# Designing a nanobody against an NTP pyrophosphohydrolase from Chloroflexota

The target was an NTP pyrophosphohydrolase from Chloroflexota, an enzyme of a kind that cleaves nucleoside triphosphates; the chain used may be one domain of the full protein. The binder was a nanobody of 114 residues. Both chains are numbered sequentially as shown.

Target sequence: MDINQNKKIIASGGVIYRKNNGGEIIICHRTKTNLYALPKGKSENGENLENTALREVLEETGLQCKIIKSIGTIEYLVPQEGKYLPKEVTFFLMEIIGGNLENHDHEFDTVQWIEIQYAKSILTFESESDIVSRIIESESIT

Starting binder sequence: QVQLVESGGGLVQAGGSLRLSCAASGSIFSNNGVGWYRQAPGKQRELVAAIINPDKIIYADSVKGRFTLSRDNAKNTVYLQMNSLKPEDTAVYYCNVKGYDDYWGQGTQVTVSS

The predicted pose of the binder on its target:
Amino acid sequence: MDINQNKKIIASGGVIYRKNNGGEIIICHRTKTNLYALPKGKSENGENLENTALREVLEETGLQCKIIKSIGTIEYLVPQEGKYLPKEVTFFLMEIIGGNLENHDHEFDTVQWIEIQYAKSILTFESESDIVSRIIESESIT
Amino acid sequence: QVQLVESGGGLVQAGGSLRLSCAASGSIFSNNGVGWYRQAPGKQRELVAAIINPDKIIYADSVKGRFTLSRDNAKNTVYLQMNSLKPEDTAVYYCNVKGYDDYWGQGTQVTVSS
């Protein structure tokens, strides 16, 4: 595997949580690739990770949120130009404070509330399922 | 304003079948999570089945293989086919749509006698 260690993609996103029905989170879906994912995106122009996460969440879900805590960081390789680049994504636990799901952008085709207990069977990537599992286990969400 | 109307509940003997319907006054089912919950006396409301858009369906373990959830977008209606009913399925069944706020119907009683 040909890895370019001099370049790293930095991203962040959110697990948007509400207490409804024993706990629900936002999961996004892209039909073209049949991808079920947490909202996230790349940092811009010197943004810190918290501001990246809040901006990307607002853009992709239409929801205004506040950060409760950092959950953790996942890292994986993405293909680019015949090589692989490390990509690092930090996820924050979030609560909604405003916005409207109808205002989500075109990044995903659907943005929907899912009971947290079913997230592992729905999310496409195990690494994102593991992020959600940390929330279930910690019970510090309240 | 969206209103959800459940129908199809009733009294049935164990082993029997019922089909519940939930009709909406707007076209909200194609864009939002939709499903059925139930609440027995003295118990917490629990998920029975839900459509995760575009086409995943999740079921509670207690109803898998017996209940089938389906959607007719042209009629703005979702259905819950309940087969092989058991007395423990006795509950008020609620239609639910998960938007920014949750929408709930008034409920339809299902009673399964032994």
């Amino acid at each position: 595997m040909d890895i370019n260690q001099n370049k790293k993609i930095i991203a962040s996103g959110g697990v948007i949580y509400r207490k409804n029905n024993g706990g629900e989170i936002i999961i996004c879906h892209r039909t073209k690739t049949n991808l079920y994912a947490l909202p996230k995106g790349k940092s811009e122009n010197g943004e810190n990770l918290e501001n990246t996460a809040l901006r990307e969440v607002l853009e992709e879900t239409g929801l205004q949120c506040k950060i409760i805590k950092s959950i953790g960081t996942i890292e994986y390789l993405v293909p680019q130009e015949g090589k692989y680049l490390p990509k690092e994504v930090t996820f924050f636990l979030m609560e909604i404070i405003g916005g409207n799901l109808e205002n989500h952008d075109h990044e995903f085709d659907t943005v929907q509330w899912i009971e947290i207990q079913y997230a592992k069977s729905i999310l496409t990537f195990e690494s994102e399922s593991d992020i959600v599992s940390r929330i279930i286990e910690s019970e510090s969400i309240t | 304003q969206v209103q959800l109307v459940e129908s199809g509940g009733g009294l049935v003997q164990a082993g029997g079948s019922l089909r519940l319907s939930c009709a909406a006054s707007g076209s909200i089912f194609s864009n939002n999570g939709v499903g059925w919950y139930r609440q027995a006396p003295g118990k917490q409301r629990e998920l029975v089945a839900a459509i995760i858009n575009p086409d995943k369906i999740i079921y509670a373990d207690s109803v898998k293989g017996r209940f089938t959830l389906s959607r007719d977008n042209a009629k703005n209606t979702v259905y819950l086919q309940m087969n092989s009913l058991k007395p423990e399925d006795t509950a008020v069944y609620y239609c639910n749509v998960k938007g920014y706020d949750d929408y709930w119907g008034q409920g339809t009683q299902v009673t399964v006698s032994s």

The site centred on a target strand running from Thr110 to Glu115, bordered by strand residues Arg18, Glu24, His29 and Tyr36, by loop residues Asn20, Asn21, Asn100 and Leu101, and by helix residues Tyr118, Ser121 and Ile122. It therefore offered greasy, polar and charged patches side by side. The starting binder met it with CDR2, CDR3 and two framework residues, Tyr37 and Leu47.

Every structure and effect below was calculated from predicted models, judged at the binding interface, and none was measured. Each step tested a mutation on the baseline, meaning the best design up to that point.

## 1. Asn53 to Arg

Asn53 sat in CDR2, where its backbone hydrogen-bonded to target Tyr36 and Gln112 and its side chain lay against Thr110. The mutation to Arg was predicted to be highly damaging, and the baseline was kept. The model no longer placed the binder with confidence, so no new contacts could be read. A likely reason is that a long, charged side chain was too large for a spot filled by a small polar one.

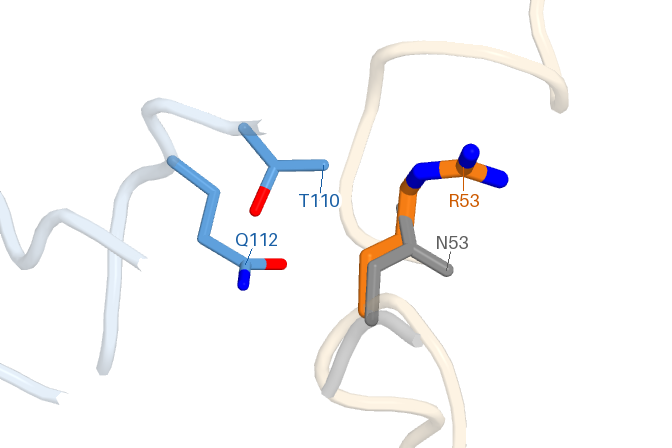
Close-up of Asn53 to Arg, with the old side chain in gray, the new one in orange and target residues Thr110 and Gln112 in blue. In every panel, a dashed line is a polar contact in that particular model; the text goes by what most predictions agree on, which may be fewer bonds.

## 2. Lys98 to Glu

Lys98, in CDR3, formed a salt bridge with target Glu24 and packed against both Glu24 and Trp113. Replacing it with Glu reversed its charge. The modelled interface deteriorated severely, and the mutation was not carried forward. Again no reliable placement emerged. The probable cause is repulsion: an acidic side chain would face acidic Glu24 where a favorable charge pair had been.

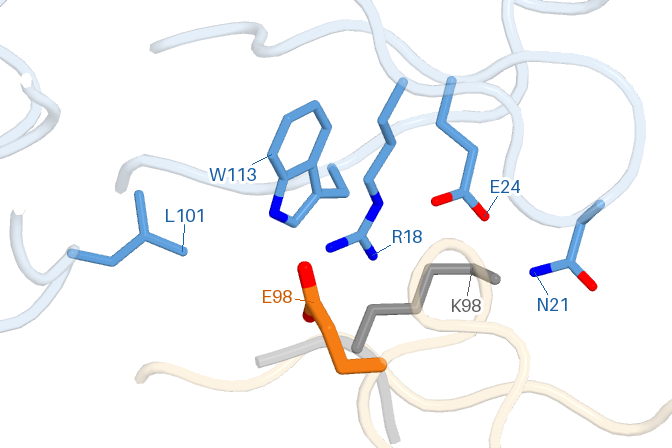
Close-up of Lys98 to Glu, the variant laid onto the earlier design's pose, with target residues Arg18, Asn21, Glu24, Leu101 and Trp113.

## 3. Asp102 to Glu

Asp102, near the end of CDR3, made a salt bridge with target Arg18 and a hydrogen bond to Asn20, although its negative charge also lay close to Glu24. The mutation to Glu kept the charge and lengthened the side chain. It was computed to be favorable, and Glu102 entered the baseline. The new residue hydrogen-bonded to both Asn20 and Asn21, but the salt bridge with Arg18 was gone and the like charge of Glu24 remained nearby. The extra reach may have helped by engaging the second asparagine, though the contacts do not fully account for the gain.

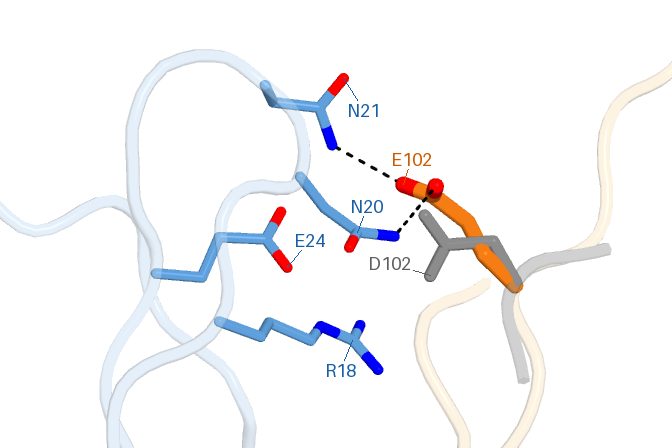
Close-up of Asp102 to Glu, with target residues Arg18, Asn20, Asn21 and Glu24.

## 4. Lys56 to Trp

Lys56, in CDR2, rested against the ring of target Tyr36. Trp offered a larger, aromatic surface in its place. Predicted affinity decreased, and Lys56 stayed. Trp56 did cover Tyr36 and reached Ile122 as well, but binder Ile52 lost its own contact with Ile122. The bulky ring possibly displaced a neighbor that was already well suited to that greasy patch.

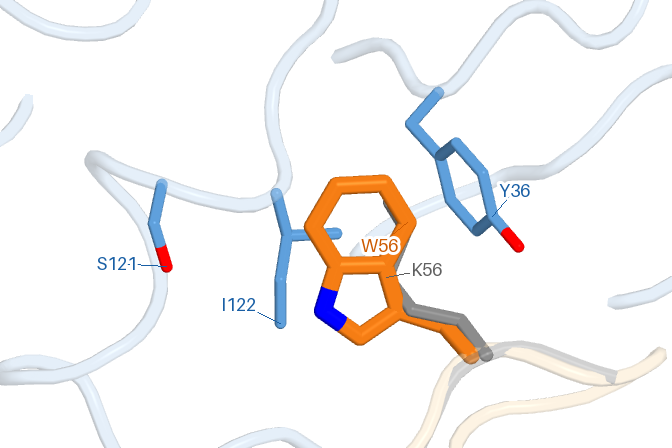
Close-up of Lys56 to Trp, with target residues Tyr36, Ser121 and Ile122.

## 5. Gly33 to Leu

Gly33, in CDR1, had only a marginal contact with target Gln112. The mutation to Leu added a branched, greasy side chain. The variant was predicted to bind much worse, so the baseline did not change. Leu33 gained packing against Ile114, yet that contact did not rescue the design. Its bulk and lack of polar groups may have suited the surroundings of Gln112 poorly.

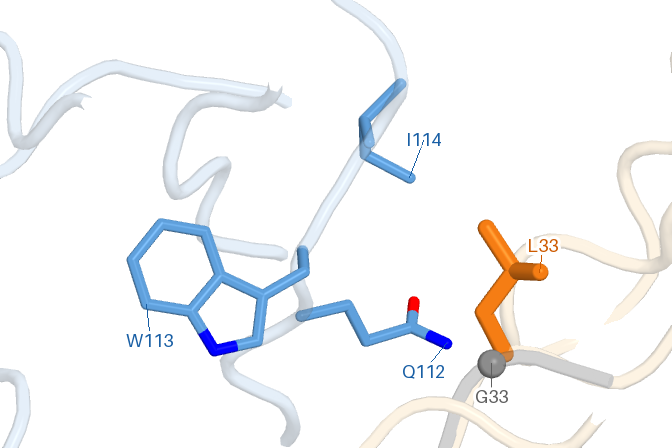
Close-up of Gly33 to Leu, with target residues Gln112, Trp113 and Ile114.

## 6. Ile52 to Gly

Ile52 was a greasy CDR2 residue packed against target Ile114 and Ile122. Gly removed its side chain entirely. This was computed to be strongly unfavorable, and Ile52 was retained. The binder lost its confident placement, which fits the loss of a hydrophobic anchor between two isoleucines.

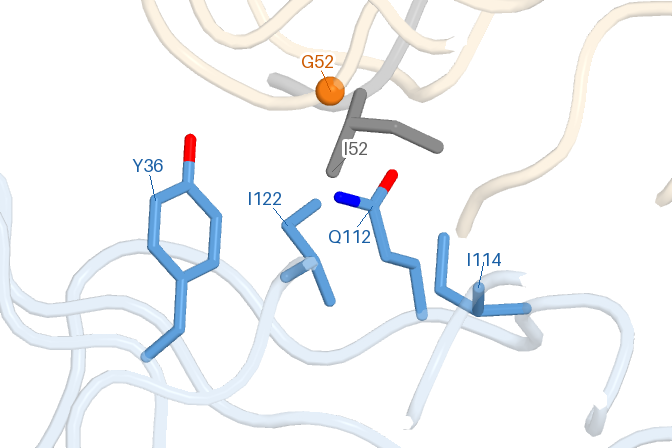
Close-up of Ile52 to Gly, with target residues Tyr36, Gln112, Ile114 and Ile122.

## 7. Asn53 to Thr

The second mutation at position 53 was far milder in size than Arg. Asn53 still offered its backbone to Tyr36 and Gln112 and touched Thr110. With Thr, the modelled interface deteriorated, and Asn53 remained in the baseline. Thr53 hydrogen-bonded to Tyr36 and packed on His29 and Tyr36, while the backbone of Ile52 gained a bond to Gln112. Against that, Ile52 lost Ile122 and Pro54 lost His29. The new contacts apparently did not repay this local rearrangement.

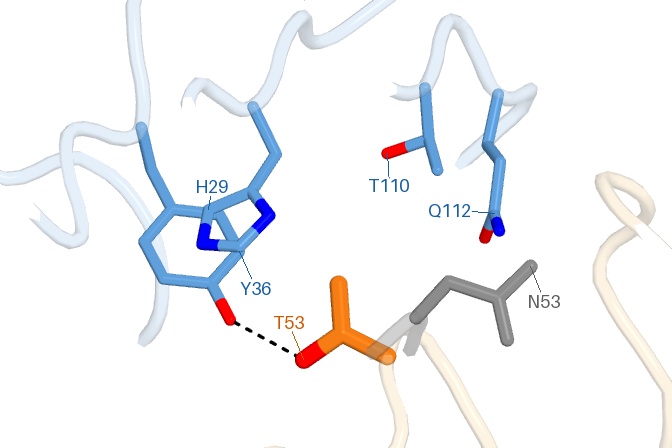
Close-up of Asn53 to Thr, with target residues His29, Tyr36, Thr110 and Gln112.

## 8. Tyr100 to Asn

Binder Tyr100, in CDR3, packed on target Leu63, Ile96 and Gly99, and its backbone hydrogen-bonded to Arg18. Asn exchanged the large aromatic ring for a small amide. Predicted affinity increased, and the mutation joined the baseline. The side chain of binder Asn100 hydrogen-bonded to the backbone of target Gly99 and Leu101 and lay against target Asn100; elsewhere, Ile52 gained contact with Tyr36. A compact polar group probably matched this polar loop better than the ring did, even at the cost of greasy contacts.

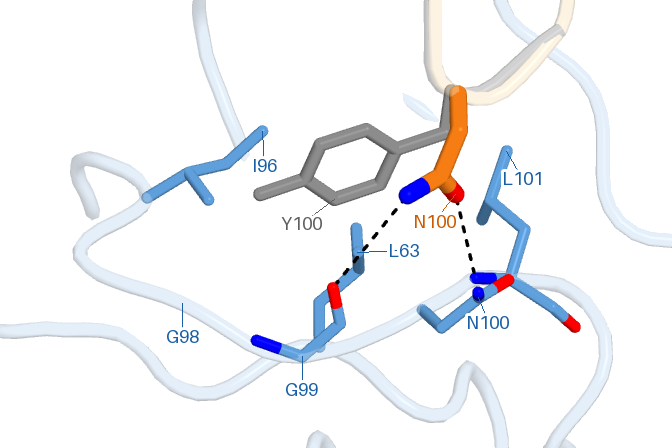
Close-up of Tyr100 to Asn, with target residues Leu63, Ile96, Gly98, Gly99, Asn100 and Leu101.

## 9. Ile52 to Thr

In the updated baseline, Ile52 packed on target Tyr36, Ile114 and Ile122. Thr is also branched, but smaller and more polar. The mutation was predicted to be severely damaging and was dropped. Only the contact with Ile114 survived at this position. Lys56 picked up Ile122 and the backbone of Gly99 gained a hydrogen bond to Arg18, without making up the difference. The reduced greasy surface is the likely reason.

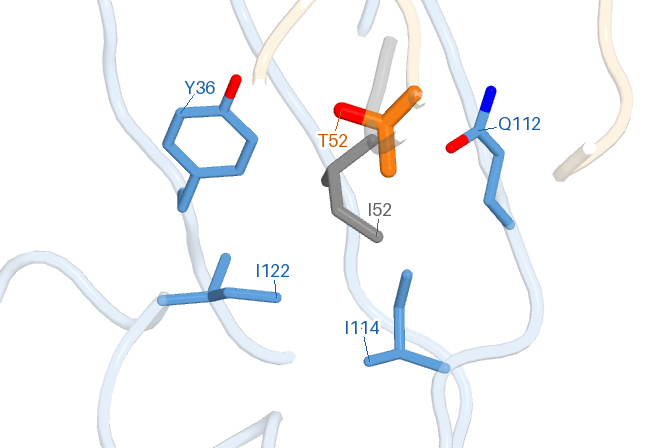
Close-up of Ile52 to Thr, with target residues Tyr36, Gln112, Ile114 and Ile122.

## 10. Gly33 to Tyr

Gly33 still did little more than graze Gln112. Tyr brought an aromatic ring with a polar tip. The result was a much worse predicted interface, and Gly33 stayed in place. Like Leu before it, Tyr33 packed on Ile114; Lys56 gained Ile122, while Ile52 lost Tyr36. Size is the plausible problem, since two large side chains had now failed here despite touching the same isoleucine.

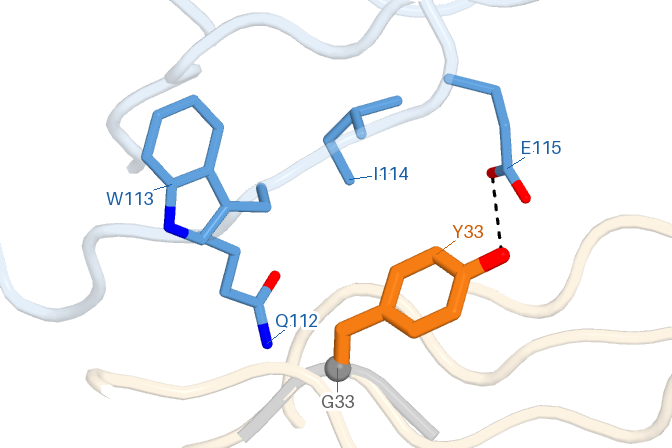
Close-up of Gly33 to Tyr, with target residues Gln112, Trp113, Ile114 and Glu115.

## 11. Lys98 to Asn

Lys98 continued to pair with Glu24 and pack on Trp113. Asn kept some polarity but gave up the positive charge. The variant was computed to be highly unfavorable, leaving the baseline as it was. The whole binder shifted: Asn98 packed on Gln112 and shared a backbone hydrogen bond with Trp113, while Tyr37 and Leu47 lost their contacts with Glu115. Losing the charge pair with Glu24 may have loosened this placement.

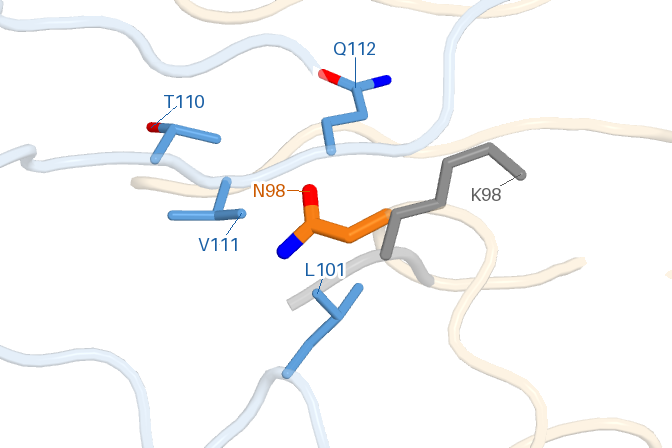
Close-up of Lys98 to Asn, the old binder laid onto the new pose, with target residues Leu101, Thr110, Val111 and Gln112.

## 12. Gly33 to Asp

The next mutation at position 33 put a short, negatively charged side chain where Gly33 had made its slight contact with Gln112. It was predicted to be very damaging, and the baseline was preserved. No trustworthy placement resulted. Asp is small, so bulk is an unlikely explanation; its charge may have been unwelcome, but there were no contacts to confirm this.

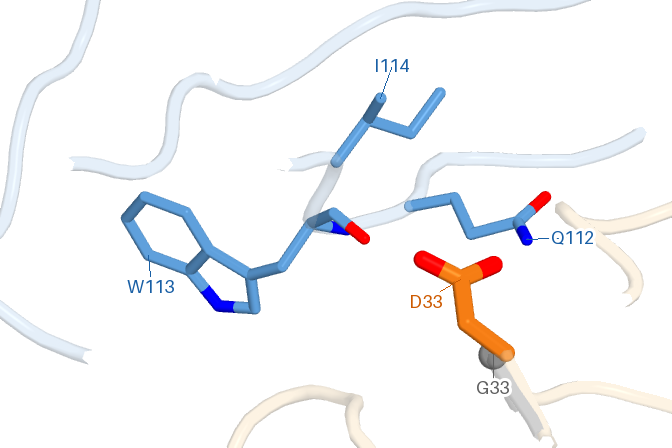
Close-up of Gly33 to Asp, the variant laid onto the earlier design's pose, with target residues Gln112, Trp113 and Ile114.

## 13. Ile52 to Phe

Ile52 held its three contacts with Tyr36, Ile114 and Ile122. Phe preserved the greasy character in a larger, aromatic form. The mutation was predicted to be tolerated, with essentially no change, and so Ile52 was kept. Phe52 packed on Ile27, Tyr36, Thr110 and Gln112. Around it, Lys56 gained Ile122, Ile58 gained Ile114, and Asn53 exchanged its backbone bond to Tyr36 and its contact with Thr110 for a further bond to Gln112. Hydrophobic contact was evidently retained in a different arrangement, with gains and losses roughly balancing.

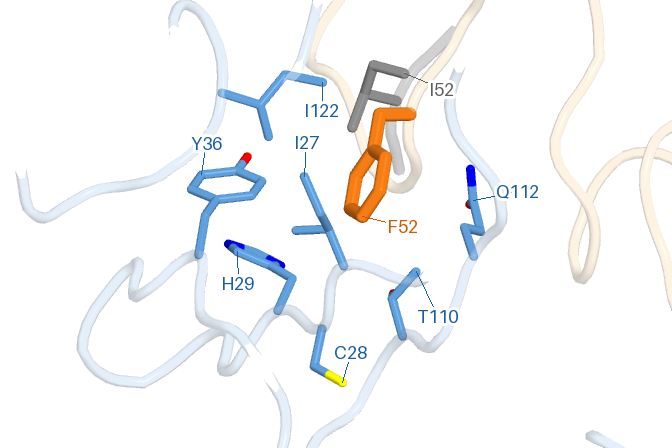
Close-up of Ile52 to Phe, with target residues Ile27, Cys28, His29, Tyr36, Thr110, Gln112 and Ile122.

## 14. Lys98 to Arg

Arg kept the positive charge that Lys98 had directed at Glu24, on a bulkier side chain. Even so, the variant was predicted to bind worse, and Lys98 was retained. The salt bridge with Glu24 persisted, but the packing on Glu24 and Trp113 disappeared, as did the contact between Ile52 and Tyr36. New hydrogen bonds from Asn31 to His104 and the backbone of Val111, and from Asn53 to Gln112, did not compensate. Charge alone seems not to have been enough; the fit beside Trp113 probably mattered too.

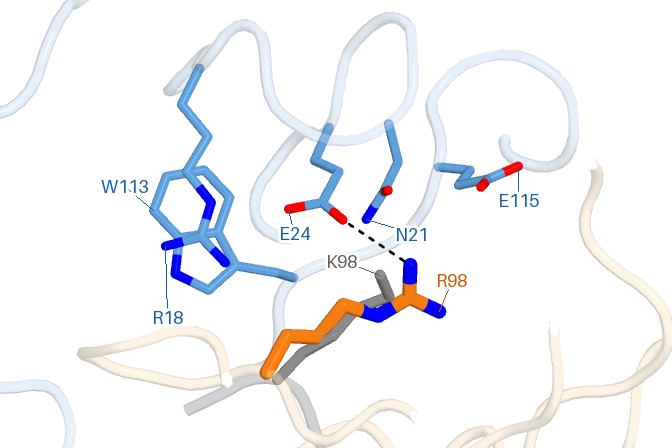
Close-up of Lys98 to Arg, with target residues Arg18, Asn21, Glu24, Trp113 and Glu115.

## 15. Lys98 to Asp

Asp, a shorter acid than Glu, took the place of Lys98 and its salt bridge with Glu24. The modelled interface deteriorated sharply, and the baseline held. The binder could not be placed with confidence, consistent with the earlier charge reversal: a negative side chain here would again oppose Glu24.

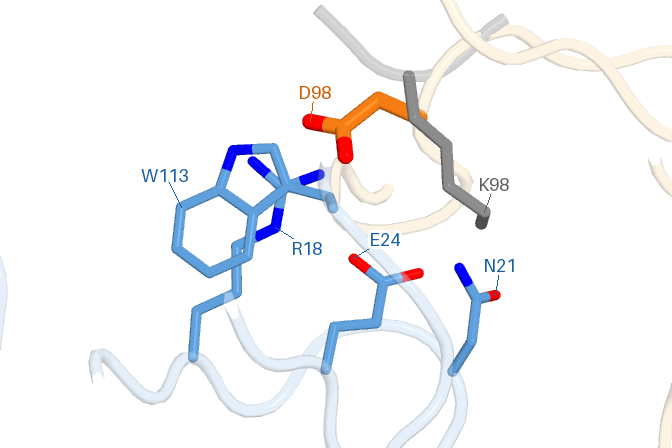
Close-up of Lys98 to Asp, the variant laid onto the earlier design's pose, with target residues Arg18, Asn21, Glu24 and Trp113.

## 16. Gly33 to Thr

Thr gave position 33 a small, uncharged side chain with a hydroxyl group, in place of a glycine that barely met Gln112. The mutation was predicted to be advantageous and became part of the baseline. Thr33 hydrogen-bonded to the side chain of Gln112 and to the backbone of Trp113. Lys56 also gained Ile122 and the backbone of Gly99 gained Arg18, while Ile52 lost Tyr36. The likely benefit came from polar contacts made without much bulk or any charge.

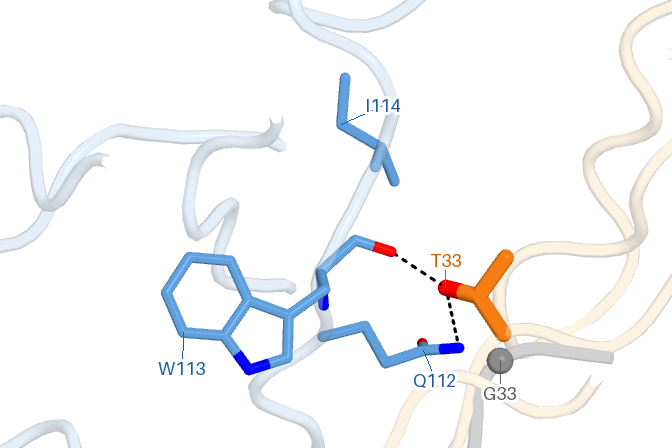
Close-up of Gly33 to Thr, with target residues Gln112, Trp113 and Ile114.

## The final design

The best design combined Asp102 to Glu, Tyr100 to Asn and Gly33 to Thr. It was predicted to bind far better than the starting binder, with a confidently modelled interface.

Final binder sequence: QVQLVESGGGLVQAGGSLRLSCAASGSIFSNNTVGWYRQAPGKQRELVAAIINPDKIIYADSVKGRFTLSRDNAKNTVYLQMNSLKPEDTAVYYCNVKGNDEYWGQGTQVTVSS

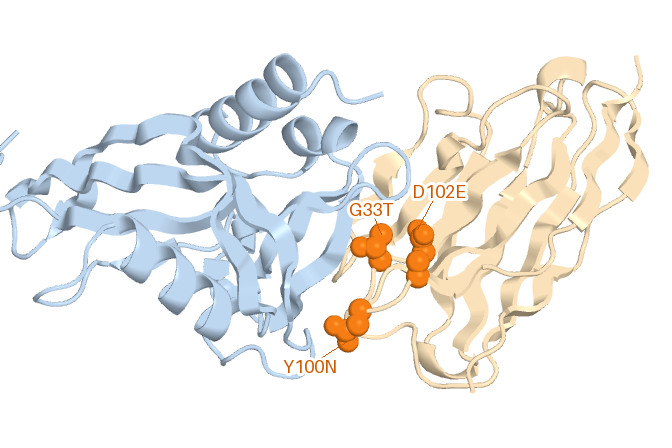
The whole final complex, with the target in pale blue, the binder in pale orange and the side chains that differ from the start as orange spheres.

## What this target wants from a binder

The predictions favor a lysine at position 98, set against target Glu24 and Trp113. Acids and Asn were strongly disfavored there, and Arg was worse even with its salt bridge intact. Position 52 needs a substantial greasy side chain for the patch around Tyr36, Ile114 and Ile122: Ile and Phe were about equal, whereas Gly and Thr cost a great deal.

Position 33 favors a small, uncharged polar residue. Thr bonded to Gln112 and Trp113, while Leu, Tyr and Asp were all poor choices. Position 100 did better with Asn than with Tyr, which suggests matching the polar loop at target Gly99 to Leu101 rather than covering it with a ring. At position 102, Glu surpassed Asp and reached both Asn20 and Asn21, though the reason remains partly open.

Asn53 is best left alone, since both Arg and Thr weakened the prediction, and Lys56 was preferred to the one alternative tried, Trp. Tyr37 and Leu47 also contact the target, at Glu115 and its neighbors, but were never varied, so their importance is untested. Overall, the predictions advise against negative charge near Glu24 without a compensating contact, against bulk at positions 33 and 53, and against trimming the greasy anchor at 52.